A nanobody against a probable sulfite-reduction oxidoreductase

The surface this nanobody covered was a patch of short helices and flanking loops, where aromatic rings lay among charged side chains. It belonged to the target, an oxidoreductase from Pseudomonadota that is probably involved in sulfite reduction.

Target sequence: MDKVIIDGAIVDNLWRRLEGESLENALPEGKIIVPLAYWQANRDTLIARGEVAVWLAPGEEPRDLEDDLQQLPLIAIHFPAFKDGRGYSYARELRTRYGFKGEIRATGDVLRDQLFYLQRCGFNAFEIRSDRSIEDALAGLKDFTVSYQGDVMDPRPIYRRA

Starting nanobody: DVQLVESGGGLVQAGGSLRLSCAASGFTSSSPYEYWGRQAPGKGREWVSGIFLDLGELAYASSVKGRFTISRDNAKNTLYLQMNNLKPEDTALYYCVKFAITEDDDDDSYYVHIYWGQGTQVTVSS

In silico complex, binder last:
Amino acid sequence: MDKVIIDGAIVDNLWRRLEGESLENALPEGKIIVPLAYWQANRDTLIARGEVAVWLAPGEEPRDLEDDLQQLPLIAIHFPAFKDGRGYSYARELRTRYGFKGEIRATGDVLRDQLFYLQRCGFNAFEIRSDRSIEDALAGLKDFTVSYQGDVMDPRPIYRRA
Amino acid sequence: DVQLVESGGGLVQAGGSLRLSCAASGFTSSSPYEYWGRQAPGKGREWVSGIFLDLGELAYASSVKGRFTISRDNAKNTLYLQMNNLKPEDTALYYCVKFAITEDDDDDSYYVHIYWGQGTQVTVSS
């Protein structure tokens, strides 16, 4: 899967996620996403390298990156199952408590019917499962209308309204 | 134990109406978001309509806008979907989904739980 949805558009995925044996070798050139533990162990080197982002595994929380947010262009959050709600909380926390302005990317078991609410919680990038149509997922994200019990419809994510 | 029970499905002729209910029991905390989804045989799940309780907003898939109305009875903790002008393509298993938040005051933890009902079948004949 070489495509990703970012800010409502299908674009090339420029980031390579590294894990396991890939981390035992010299890091490849270009934009990389490393696990949280690897970032913590190699922080100063990775900051000097540049083009590094962090991937949060299930249960890893944004507070462990609180002091590093200025250094990170992207934080990826992994969903181990579509029923797991923790990632929604983490994205909202990044946007509202920590003011993170970079890309927040949803990965893993992310379903079409969840994208709209994920976006409202702070995600702006979505890696769609390889067995699913990314075009269908984008259509679902755009194919919603919002009505208010009241005066105003506002499609912006929650954090951009405050 | 949280339990979501959908009801109100059935067989109806095209152009007819049905009202679906999703009664929640055993829930304990605030819900930021509840929605109806549907799944036709051999197709993926489709988001139909939702209530963003933390924002006071309602939303509808474009395929149902103007025909379906979502509402909630807070006293009964029941989510409704009024479906009018039904079409054969609305045939599906309709299910409700409820998000629930649990906060742990001692460490400021914020836990989101997602509950699904088993669904109620809607069949629209031509």

The structures were all predictions, and each effect on binding was estimated from the modelled interface, never measured. Numbering runs sequentially along each chain, without an antibody numbering scheme.

At the start, the binder's CDR3 lay along the target's K83 to R92 stretch, while CDR2 reached F116, Y117, R120 and the loop around V146. Binder Y35 in CDR1 and Y95 in the framework both hydrogen-bonded to target D113. A script chose the edits, all in the binder, and each step was built on the running best and compared with it.

Step 1. L55F+V112A ranked far higher and became the running best. In CDR2, F55 kept leucine's contact with target I158 and added P157. In CDR3, the smaller A112 made a backbone hydrogen bond to target G85, perhaps because the chains could approach more closely. The binder shifted, bringing its Y111 against target G85, Y88 and S89, although bonds to target R92 and R161 were lost. Neither edit could be credited alone.

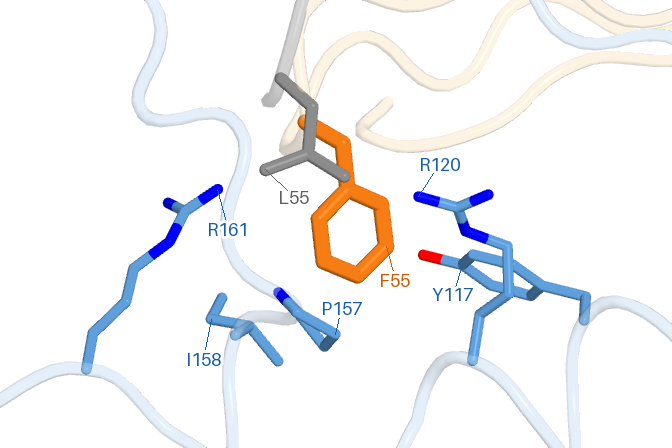
L55F beside target Y117, R120, P157, I158 and R161, with the old side chain gray, the new one orange and the target's residues blue. The close-ups each come from a single predicted structure, whose polar contacts are dashed; the text goes by what most predictions agree on, which may be fewer bonds.

Step 2. S29F+Y33F+E103Y ranked far lower and was dropped. No reliable placement of the binder emerged. Its Y33 had rested against target Y117, while S29 in CDR1 and E103 in CDR3 had no consistent partners, so the old contacts did little to explain the drop.

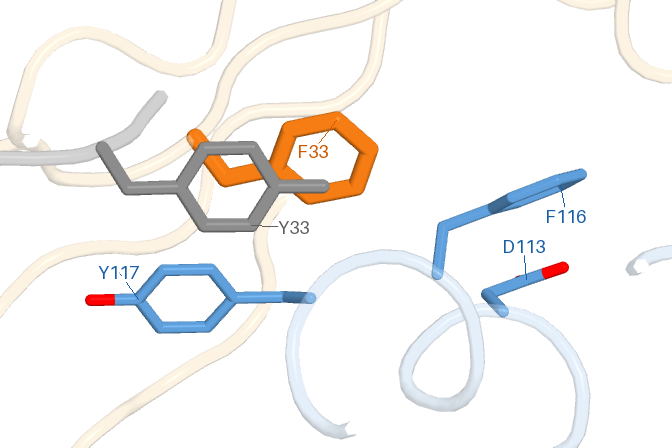
Y33F with target D113, F116 and Y117.

Step 3. Y33F+G56N was predicted to bind more weakly and was set aside. F33 still met target Y117 and added F116. In CDR2, however, N56 only grazed target Y148 and Q149, where glycine had made a backbone hydrogen bond to Q149. Binder I114 also lost target D84. Either the missing hydroxyl or the lost backbone bond might have mattered.

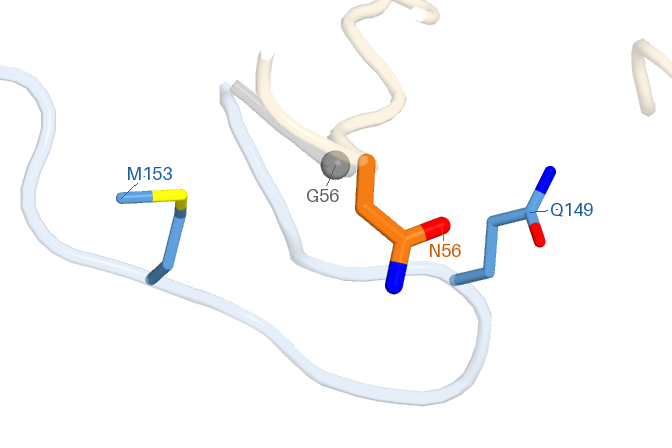
G56N near target Q149 and M153.

Step 4. G56N+F99Y left the ranking about level, and the running best stayed. N56 again gave up the bond to target Q149. In CDR3, Y99 kept phenylalanine's contacts with target Y88 and Y117, and its hydroxyl added a hydrogen bond to Y88. Both edits may have been harmless, or a gain may have offset a loss.

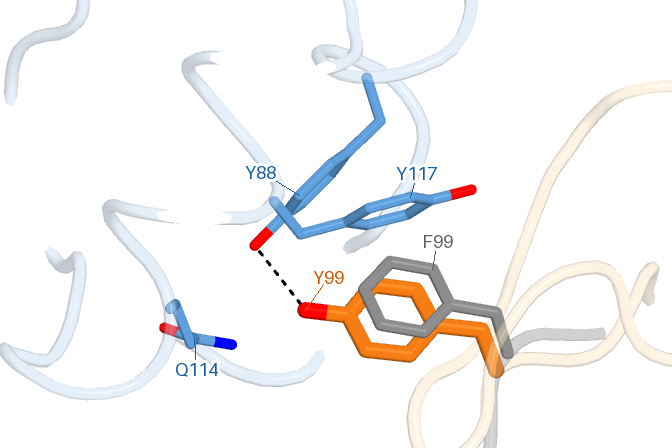
F99Y among target Y88, Q114 and Y117.

Step 5. With S29F+F99Y+S109W, the design was predicted to bind more tightly, and all three edits were carried forward. Y99 again hydrogen-bonded to target Y88. In CDR3, W109 reached target R92, which serine had not, and a broad ring suits arginine's flat charged group. F29 found no lasting partner, so the other two edits were the likelier contributors.

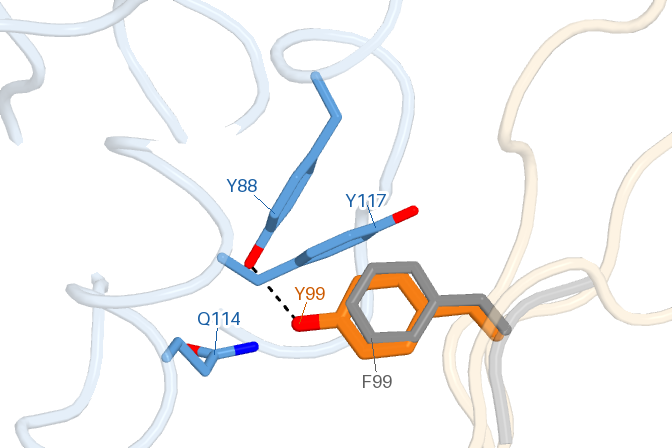
F99Y alongside target Y88, Q114 and Y117.

Step 6. Y33L+F55Y ranked lower and was discarded. L33 still touched target Y117, but Y55 lost phenylalanine's contact with target I158 and found no replacement. A hydroxyl may have fitted poorly beside that nonpolar side chain, though losing the ring at binder position 33 could also have counted.

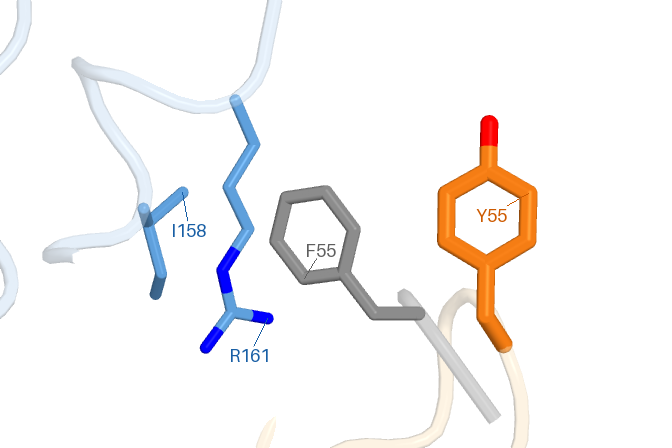
F55Y near target I158 and R161.

Step 7. Y35A+D54M+Y99N was predicted to be very harmful and was not kept. The modelled complex was too uncertain to read. Binder Y35 had bonded to target D113, and Y99 had fitted against target Y88 and Y117, whereas D54 in CDR2 had only brushed Y117. Replacing both tyrosines with small side chains plausibly hollowed out the interface.

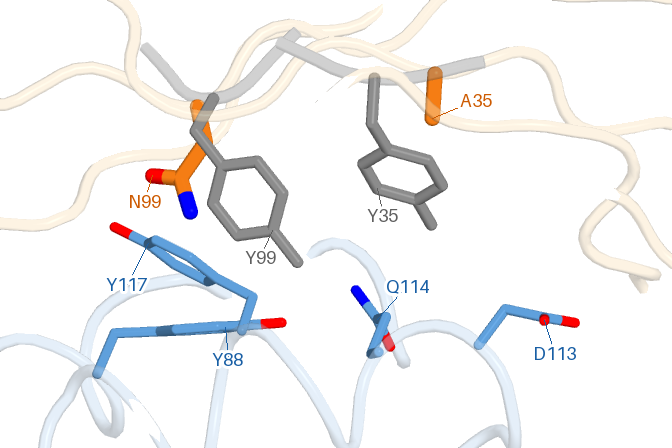
Y99N and Y35A with target Y88, D113, Q114 and Y117.

Step 8. Y35I+A112L ranked far below the running best, which stood. I35 had no hydroxyl to offer target D113 and hardly reached it. Framework W47 also lost D113, although framework R45 formed a salt bridge to it. L112 kept the backbone bond to target G85 and added contact with Y88, while binder Y111 lost G85. The missing tyrosine was a plausible cause, but crowding by leucine remained possible.

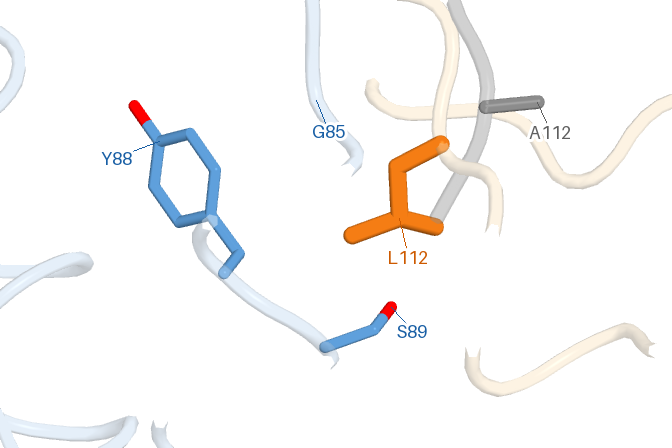
A112L beside target G85, Y88 and S89.

Step 9. Much weaker binding was predicted for Y35R+F52L+Y110F, and it was dropped. R35 made a salt bridge with target D113, but the binder shifted and its A112 lost the backbone bond to target G85. L52 in CDR2 kept target F116, exchanging Y117 and R120 for F144, and F110 in CDR3 scarcely met target S89. Pairing opposite charges was not enough in this combination.

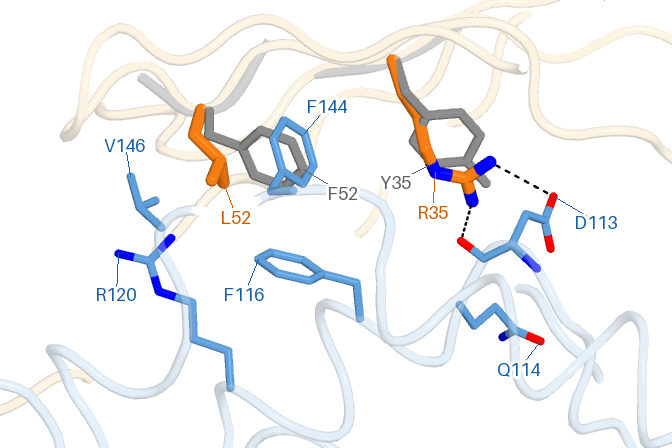
F52L and Y35R with target D113, Q114, F116, R120, F144 and V146, the old binder laid onto the new pose.

Step 10. Y35E+A59D also ranked far lower and was abandoned. The prediction gave no trustworthy arrangement of the chains. E35 put an acid where tyrosine had bonded to acidic target D113, and D59 in CDR2 put a charge where alanine had touched nonpolar target V146. Repulsion and the cost of burying charge were both reasonable suspects.

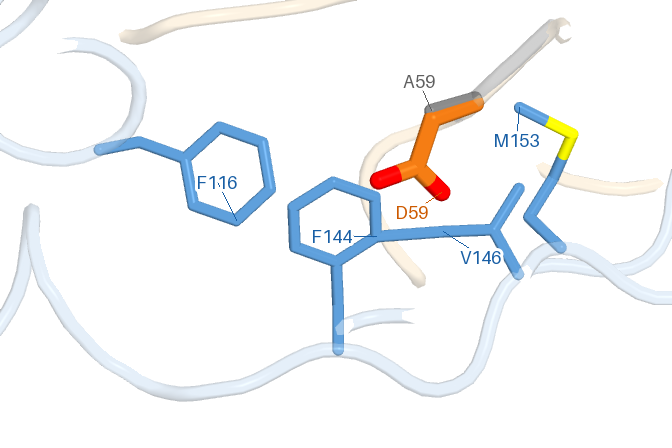
A59D near target F116, F144, V146 and M153, the variant laid onto the earlier design's pose.

Step 11. F52L+G56N ranked higher and became the running best. L52 retained target F116, Y117 and R120, and N56 reached target V152. By then G56 had no stable contact to lose. Binder D54 settled against target Y117, F55 moved from target I158 to R120, and Y99 gained a hydrogen bond to target Q114, while W109 loosened from target R92. Both edits had appeared in lower-ranked designs, so their value seemed to depend on their surroundings.

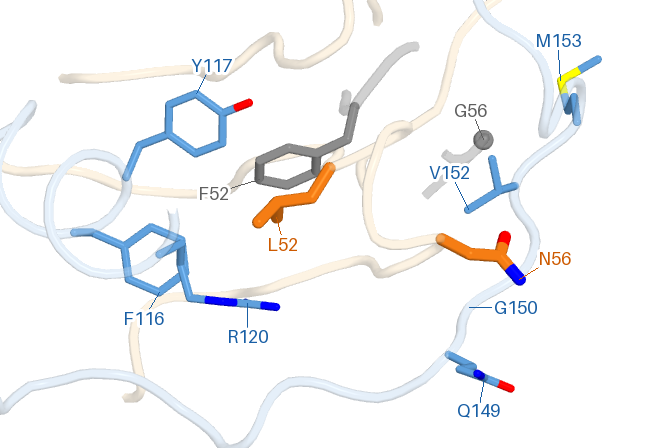
F52L and G56N with target F116, Y117, R120, Q149, G150, V152 and M153.

Step 12. Y33F+Y111S was predicted to bind far more weakly and was rejected. Binder Y111 had spanned target G85, Y88, S89, R92 and Y117, with side-chain hydrogen bonds to the last two. Serine merely skimmed target R86, apparently too short to fill that space. F33 again added target F116, but binder Y99 lost its bond to target Q114, and binder H113 lost target K83.

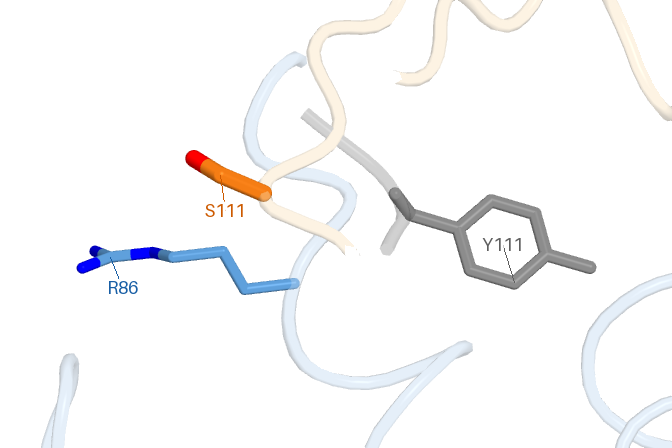
Y111S with target R86, the old binder laid onto the new pose.

Step 13. L52Y+Y111S likewise ranked far lower, leaving the running best in place. Y52 met the same target residues as leucine, but S111 made only glancing contact with target R86 and S89. The binder shifted, and its Y99 again lost the bond to target Q114. Two large drops sharing Y111S pointed to that tyrosine, although the edit was never tried alone.

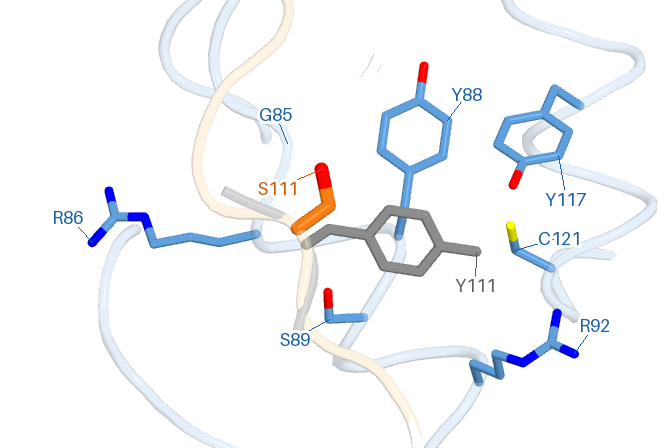
Y111S among target G85, R86, Y88, S89, R92, Y117 and C121.

Step 14. L52F+W109I was predicted to be harmful and was not carried forward. F52 still touched target F116, Y117 and R120, and I109, like tryptophan before it, was only marginally in contact. Elsewhere, binder W47 lost target F116 and Y99 lost its bond to target Q114. The larger ring at position 52 may have displaced those neighbors slightly.

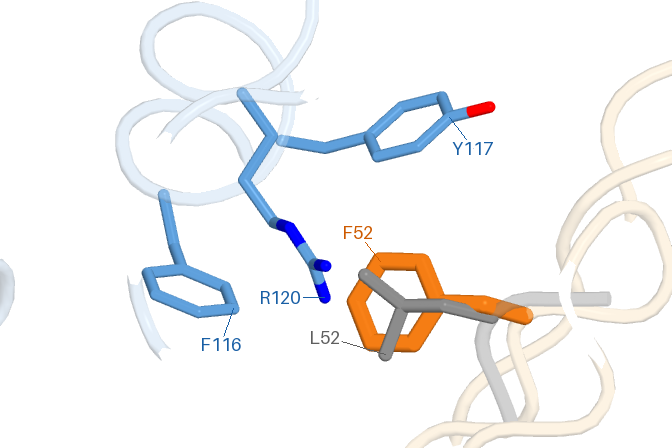
L52F against target F116, Y117 and R120.

Step 15. L52F+I114H ranked far lower and was dropped. In CDR3, H114 made hydrogen bonds to target Q114 and the backbone of F82, but gave up isoleucine's backbone bond to K83 and its contact with G85. F52 lost target R120, and the losses at binder W47 and Y99 recurred. The steeper drop than in step 14 suggested that histidine suited this site poorly.

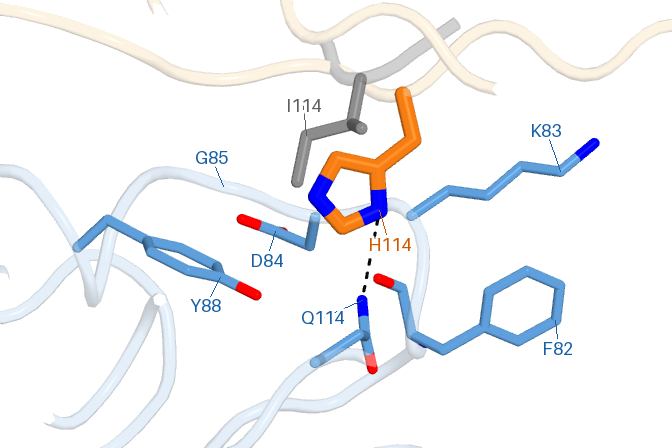
I114H with target F82, K83, D84, G85, Y88 and Q114.

The overall best was the design from step 11, carrying S29F+F52L+L55F+G56N+F99Y+S109W+V112A. It ranked far higher than the start, and its interface was predicted with confidence.

Final nanobody: DVQLVESGGGLVQAGGSLRLSCAASGFTFSSPYEYWGRQAPGKGREWVSGILLDFNELAYASSVKGRFTISRDNAKNTLYLQMNNLKPEDTALYYCVKYAITEDDDDDWYYAHIYWGQGTQVTVSS

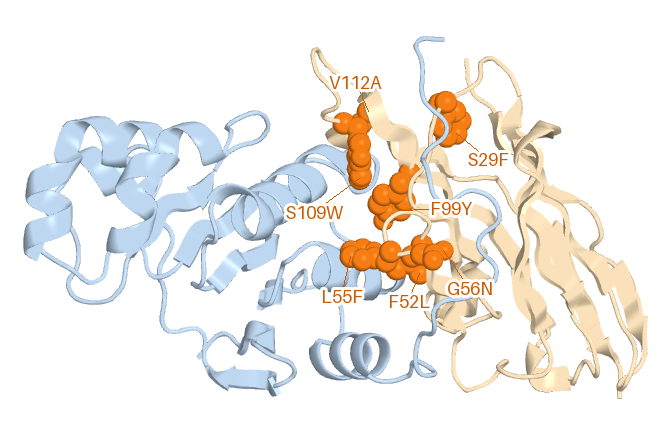
The whole final complex, with the target pale blue, the binder pale orange and the side chains that differ from the start shown as orange spheres.

For this target, the predictions favored binder tyrosines that offered both a ring and a hydrogen bond: Y35 at target D113, Y99 at target Y88 and Q114, and Y111 between target Y88, R92 and Y117. They favored a small A112 and a nonpolar I114, which paired their backbones with target G85 and K83. Around target F116, Y117 and R120, they leaned toward binder Y33, L52 and F55, with the acidic D54 and E57 meeting target R92 and R120. Binder W47, Y60, Y95 and W116 supplied framework contacts that no edit tested.

The predictions argued against replacing binder Y35, even with arginine, and against shrinking Y99 or Y111. They also disfavored an acid beside target D113 or V146, histidine at binder position 114, and returning a ring to position 52. Because edits always came in groups, each of these preferences remained an inference.